User: The target is a DUF3368 domain-containing protein from Spirochaetota.

Target sequence: MIIIADSSPLIALAILDQLQLLTHYFDNVFIPYAVYEEVCSDDKPHYKKLKIFLTEKVVDVKNKYMVIALNERIDMGESQAITLALESNADFILLDDLKARKTAIRYGLKVIGSLGILLSAKKEGKIKSLSDVIQILMKNNIRLSDKIISDVLKEAGEID

Starting minibinder: SIDEAVDRAAARAEEELRRRLGREPVPSEIQEFLARQGFTPEQIARFARRRGMLVPIRIRGRELYLLWYDAQ

Structure prediction before any mutation:
Amino acid sequence: MIIIADSSPLIALAILDQLQLLTHYFDNVFIPYAVYEEVCSDDKPHYKKLKIFLTEKVVDVKNKYMVIALNERIDMGESQAITLALESNADFILLDDLKARKTAIRYGLKVIGSLGILLSAKKEGKIKSLSDVIQILMKNNIRLSDKIISDVLKEAGEID
Amino acid sequence: SIDEAVDRAAARAEEELRRRLGREPVPSEIQEFLARQGFTPEQIARFARRRGMLVPIRIRGRELYLLWYDAQ
């Protein structure tokens, strides 16, 4: 199974030291160059960990016109990630931003979020408390939708 | 419409499951209830997208969660 990743979920998993969850669930993880630049620049937090994880995972996007058209409404990393997912016939795309998710769904892509990966890990017993993980992300200035937080905690059985 | 019928069935599901479980049902329990009422996977997925619900899928014996947002 192939998943294309956006910047925000990669940063979240890096904060948690849980990047290996992606290689646990998917055979191949790829990113476009714009995502690599957003997370692996020398001035970015966790860039060393992300550089190691993303070694040989960068794939160039070919359809530059689609990237330009998408970039009118969503950012460059998201535009390249969606275009790459379509070009490569990826099974999934890892996206957290609302506009980017709506766009990906409109093009027929299957979207998984950061908290969705963590929910799967909680259900398999790899994470003991999804609530604690969410608190760590919020302390590190990761913004998460209250609706998504509520949905994943309810599904995990951690709230009513 | 079919979507209205799904919405009514989901409301009944929430009430019935709340009574049986003694708690609010999770999205997967509502979607399973709708499946047992005879709604198709496409009809249930449209409902989940409108409500912004997680959609559990099973691949290679593992459960992944699709997260969709309705543009409506």

Expert: All structures and binding outcomes here are computed predictions, not measurements.

User: What does L66K do? The binder's Leu66 sits on its second strand, against the target's Phe92 and Lys110.

Expert: It is predicted to impair binding, so the starting design remains the baseline. The new complex cannot be placed reliably. Lysine probably suits this spot poorly because it brings positive charge beside an aromatic ring and another lysine.

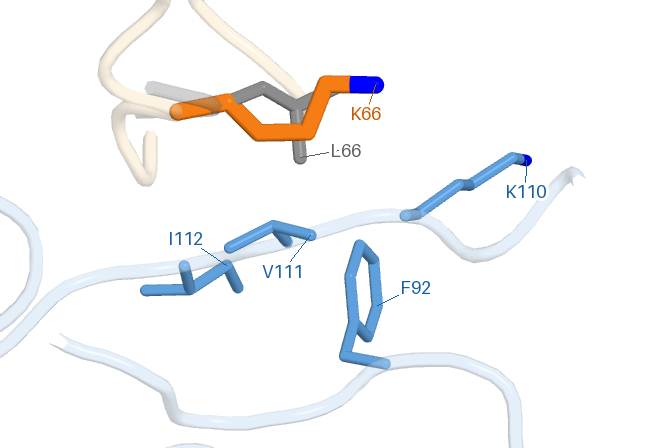
L66K is shown with the old side chain in gray, the new one in orange, and the target's Phe92, Lys110, Val111 and Ile112 in blue. Only one of the repeated predictions is pictured each time, with dashes for its possible hydrogen bonds; the text follows the consensus of the predictions, so the two can differ.

User: And D70E? Asp70, in the binder's tail, only grazes the target's Lys102.

Expert: The ranking is essentially unchanged, and Asp70 stays. Glu70 finds no lasting partner. Both residues are acidic, so a little extra length at the interface's edge may matter little.

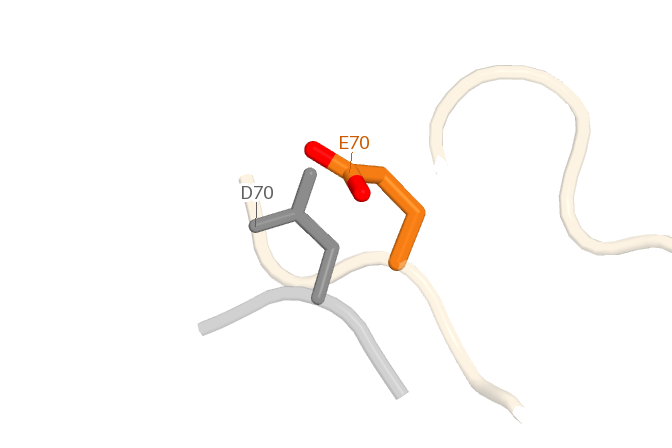
D70E is shown, with no target residue near enough to draw.

User: Tyr65, on the second strand, rests against the target's Leu119 and Glu155. How does Y65R fare?

Expert: It ranks lower and is dropped. The binder's placement becomes uncertain. Arginine could in principle pair with Glu155, but it likely cannot replace a broad ring lying against Leu119.

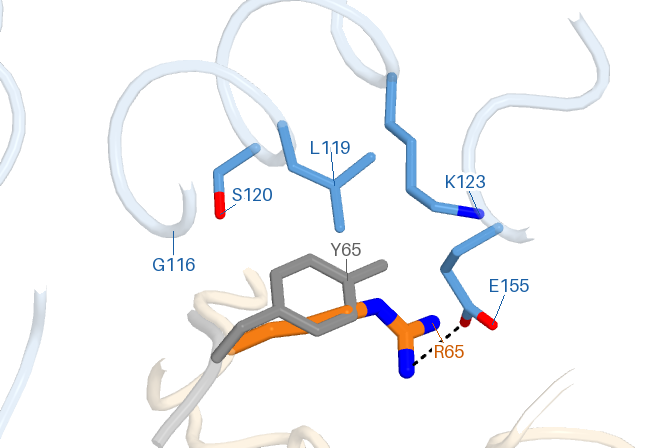
Y65R is shown with the target's Gly116, Leu119, Ser120, Lys123 and Glu155.

User: What about L67I? Leu67, just past that strand, touches the target's Arg101 and forms a backbone-to-backbone hydrogen bond with Val111.

Expert: This swap is predicted to improve binding and joins the baseline. Ile67 keeps those contacts and also reaches the target's Ile148, while the binder's Tyr65 gains contact with Ser120. Isoleucine branches closer to the backbone, which may fit this spot better and favor an extended chain.

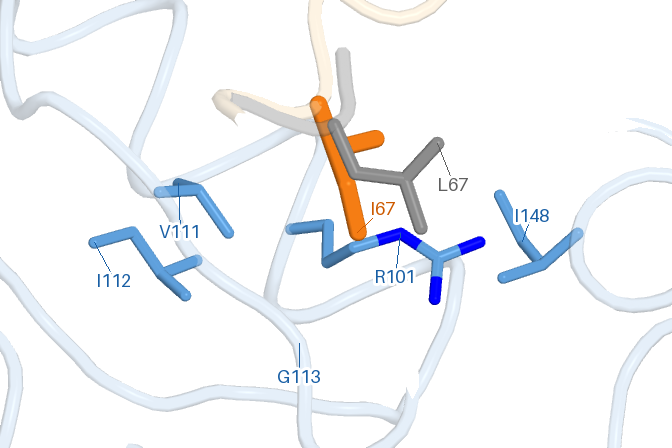
L67I is shown with the target's Arg101, Val111, Ile112 and Ile148.

User: How about Y65A/L66I? Tyr65 now lies against the target's Leu119, Ser120 and Glu155, and Leu66 against Phe92, Lys110 and Ile112.

Expert: The design ranks far lower, and neither swap is kept. No dependable binding arrangement emerges. Losing the tyrosine ring is a plausible cause, but reshaping position 66 could also contribute.

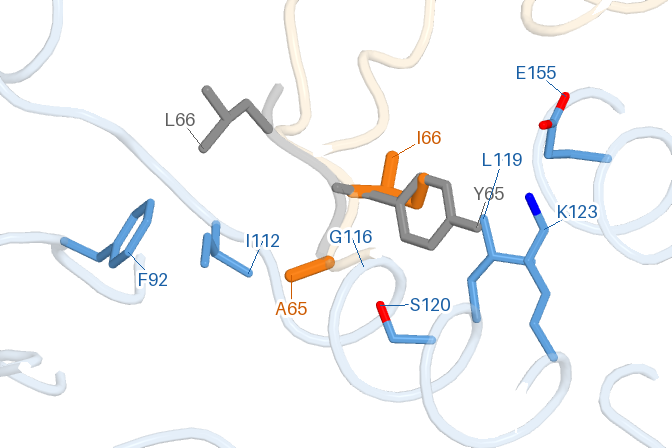
Y65A/L66I is shown with the target's Phe92, Ile112, Leu119, Ser120, Lys123 and Glu155.

User: Gln72 ends the binder and just brushes the target's Lys102. What happens with Q72E?

Expert: Predicted binding stays about level, so the baseline stands. Glu72 makes no persistent contact, and the binder's Arg62 loses its salt bridge to the target's Glu124. The chain end may be too mobile to benefit from the added charge.

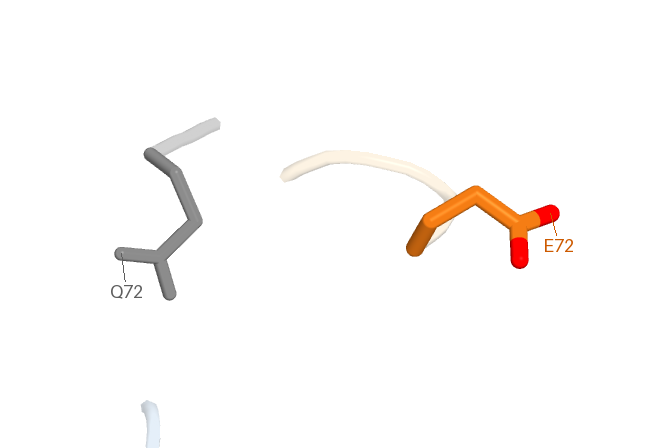
Q72E is shown with the old binder overlaid on the new pose and no target residue close enough to draw.

User: What does L66M do to a position that contacts the target's Phe92, Lys110 and Ile112?

Expert: It is predicted to impair binding, and Leu66 stays. The model cannot settle on a placement. Methionine is hydrophobic, but unbranched and flexible like lysine, so the site seems to need leucine's shape as well as its nonpolar character.

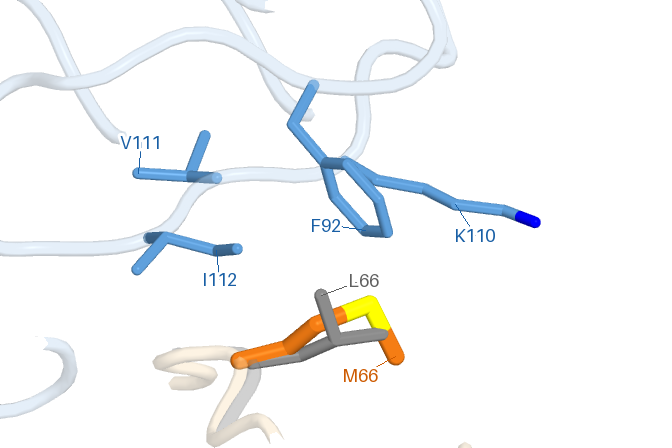
L66M is shown with the target's Phe92, Lys110, Val111 and Ile112.

User: Arg60, in the turn between the binder's strands, forms a salt bridge with the target's Asp27. What about R60A?

Expert: The design ranks lower and is set aside. Its docking is uncertain. Alanine removes the positive charge near Asp27, which may help orient the turn.

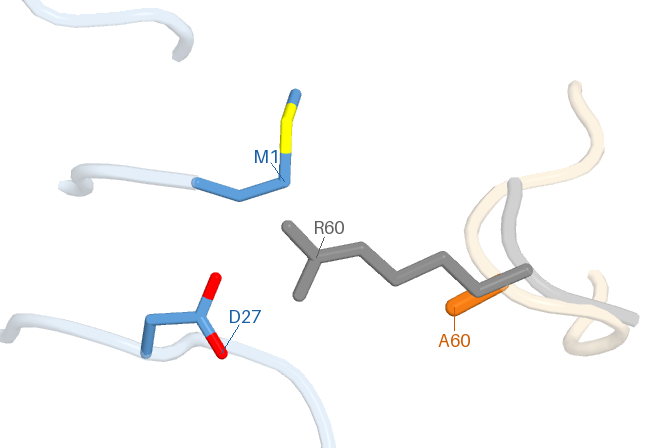
R60A is shown with the target's Met1 and Asp27.

User: How does P56F/I59F fare? Both are on the first strand, where Pro56 has no regular target contact and Ile59 meets the target's Met1 and Phe92.

Expert: The pair is predicted to improve binding greatly and enters the baseline alongside L67I. Phe59 keeps Met1 and Phe92 and adds Asp91, while Phe56 makes no consistent target contact. The binder's Leu54 gains Glu155, though Arg62 loses its bridge to Glu124, Leu64 loses Ile112, and Ile67 loses Arg101. A ring at 59 may cover the patch more fully, and replacing proline may regularize the strand, but neither swap can be credited alone.

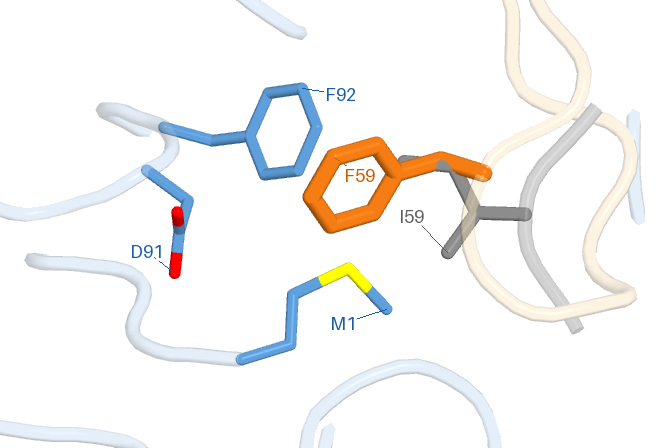
I59F is shown with the target's Met1, Asp91 and Phe92.

User: In this baseline, Asp70 forms a salt bridge with the target's Lys102. What does D70A do?

Expert: It ranks lower, so Asp70 remains. Ala70 holds no target contact, and the return of the bridge from the binder's Arg62 to Glu124 does not compensate. Since glutamate was tolerated earlier, negative charge is probably what counts here.

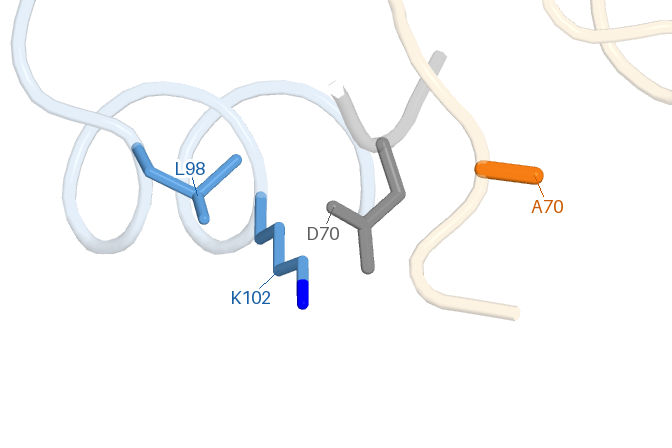
D70A is shown with the target's Leu98 and Lys102.

User: And I57A? Ile57, on the first strand, leans on the target's Phe92.

Expert: The swap is predicted to impair binding and is not kept. Ala57 no longer holds onto Phe92. Elsewhere, the binder's Arg60 gains contact with Met1, and Arg62 gains a hydrogen bond to His24 and the Glu124 bridge. These apparently do not make up for the lost hydrophobic cover.

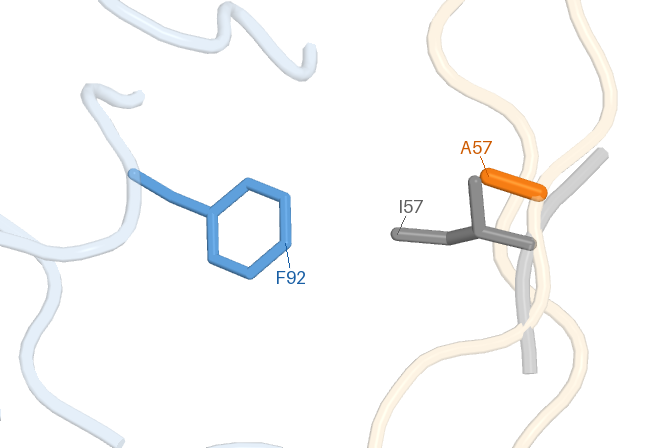
I57A is shown with the target's Phe92.

User: Arg60 now only skims the target's Met1 and Asp27. What happens with R60L?

Expert: This design ranks far lower, and Arg60 stays. Leu60 settles against Met1, and the binder's Trp68 picks up Arg101, so the contacts do not explain the drop. Alanine and leucine both remove the charge, suggesting that it matters even without a stable salt bridge.

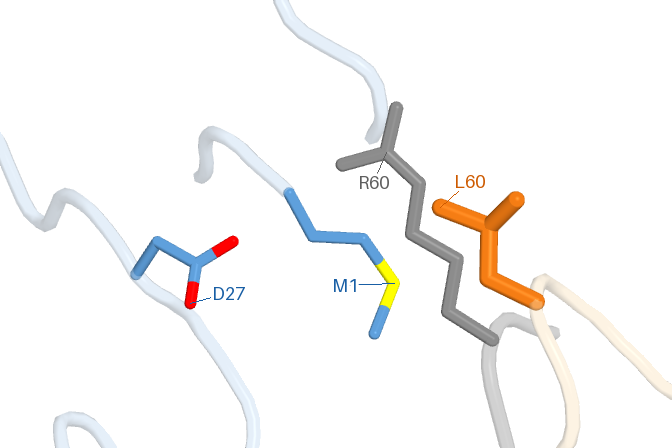
R60L is shown with the target's Met1 and Asp27.

User: What about Y65H? Tyr65 now touches the target's Leu119, Ser120, Lys123 and Glu155, and hydrogen-bonds to Glu155.

Expert: It is predicted to impair binding severely, leaving the baseline as it is. His65 retains no stable contact. Its smaller, more polar ring probably cannot fill the space that tyrosine occupies.

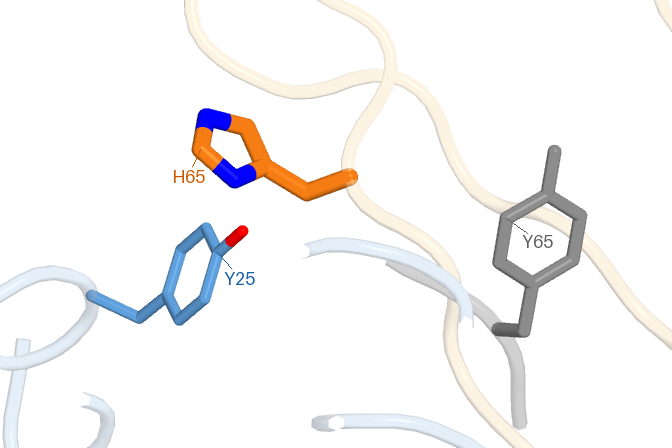
Y65H is shown with the old binder overlaid on the new pose, beside the target's Tyr25.

User: How does P27S/Y65F do? Pro27, in the binder's second helix, lightly touches the target's Glu155, and Tyr65 has the contacts just described.

Expert: It ranks lower, and both swaps are dropped. Ser27 makes a backbone hydrogen bond to Glu155. Phe65 keeps tyrosine's packing and gains a backbone hydrogen bond to Ser120, but loses the bond to Glu155. The binder's Glu63 and Tyr69 also lose their hydrogen bonds to Ser120 and Asp151, respectively. The missing hydroxyl may matter, though so may the loss of proline's rigidity.

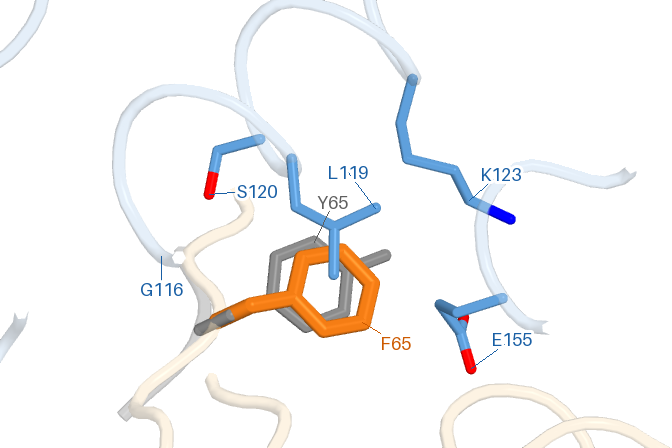
Y65F is shown with the target's Gly116, Leu119, Ser120, Lys123 and Glu155.

User: And I67V/Y69L? Ile67 bonds to the backbone of the target's Val111 and touches Ile148. Tyr69, in the tail, lies against Lys147 and hydrogen-bonds to Asp151.

Expert: Together they are predicted to impair binding sharply, so neither is carried forward. Val67 trades the old contacts for a backbone hydrogen bond to Arg101, and Leu69 moves to Arg101, Lys102 and Ile105. The tail appears to slip out of position, though either smaller side chain could be responsible.

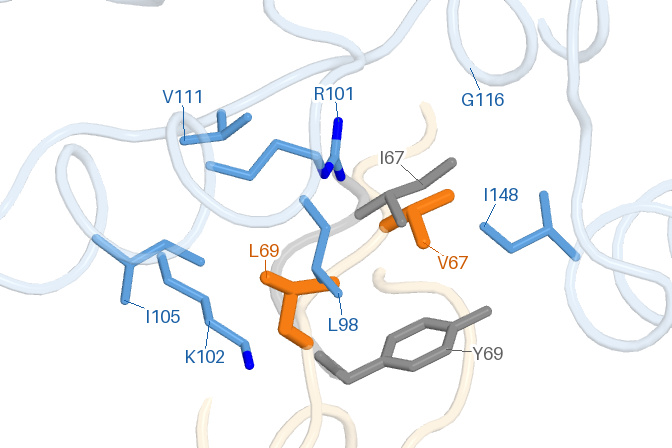
I67V/Y69L is shown with the target's Leu98, Arg101, Lys102, Ile105, Val111 and Ile148.

User: Trp68, also in the tail, rests on the target's Ile105. What does W68E do?

Expert: It ranks higher and joins the baseline. Glu68 still touches Ile105, so the contacts leave the gain unexplained. An acidic residue may suit the surroundings, which include the target's Arg101, Lys102 and Lys110, but no new salt bridge appears.

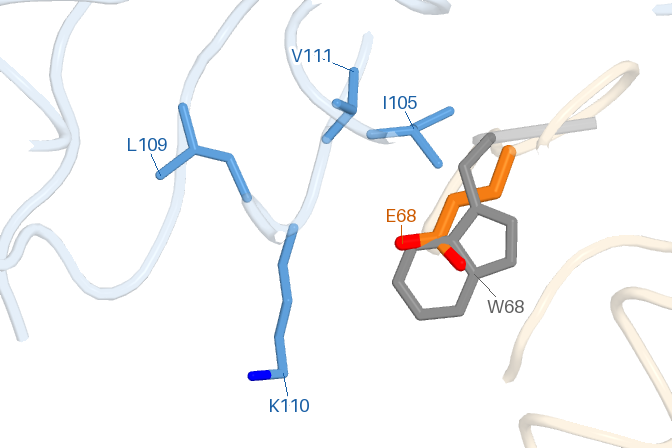
W68E is shown with the target's Ile105, Leu109, Lys110 and Val111.

User: Which design ranks highest overall?

Expert: The one carrying P56F/I59F/L67I/W68E. It ranks far higher than the start, and its interface is predicted with confidence.

Final sequence: SIDEAVDRAAARAEEELRRRLGREPVPSEIQEFLARQGFTPEQIARFARRRGMLVFIRFRGRELYLIEYDAQ

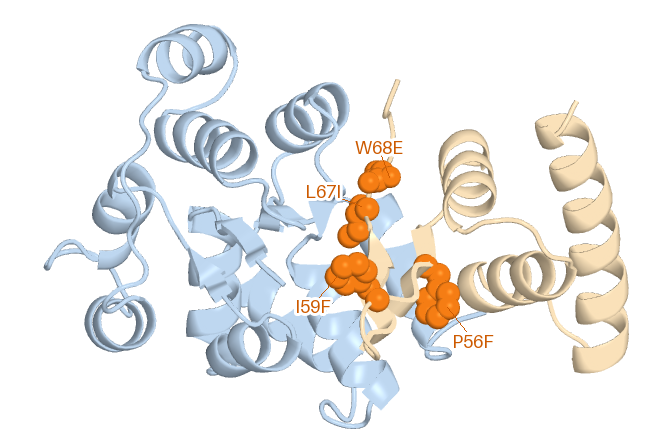
The whole final complex is shown with the target in pale blue, the binder in pale orange, and the changed side chains as orange spheres.

User: What does this target want from a binder?

Expert: The predictions favor hydrophobic cover around the target's Phe92, supplied by the binder's Phe59, Leu64 and Leu66. They also favor keeping Ile57, although its contact is not a steady one in the final model. Phe59 is supported only in combination with Phe56.

At position 65 they favor tyrosine, with its ring against the target's Leu119 and a hydrogen bond to Glu155. Isoleucine suits 67, meeting Ile148 while its backbone pairs with Val111, and Tyr69 holds the tail against Lys147, Ile148 and Asp151. The binder's Val26, Ser28, Gly52, Leu54, Arg62 and Glu63 also make modelled contacts, but no swap tests them.

At the edges, the predictions favor arginine at 60 near the target's Asp27, glutamate at 68, and an acidic residue at 70 near Lys102. They disfavor replacing Tyr65, putting lysine or methionine at 66, trimming 57 to alanine, shrinking 67 and 69 together, and removing the charge at 60 or 70.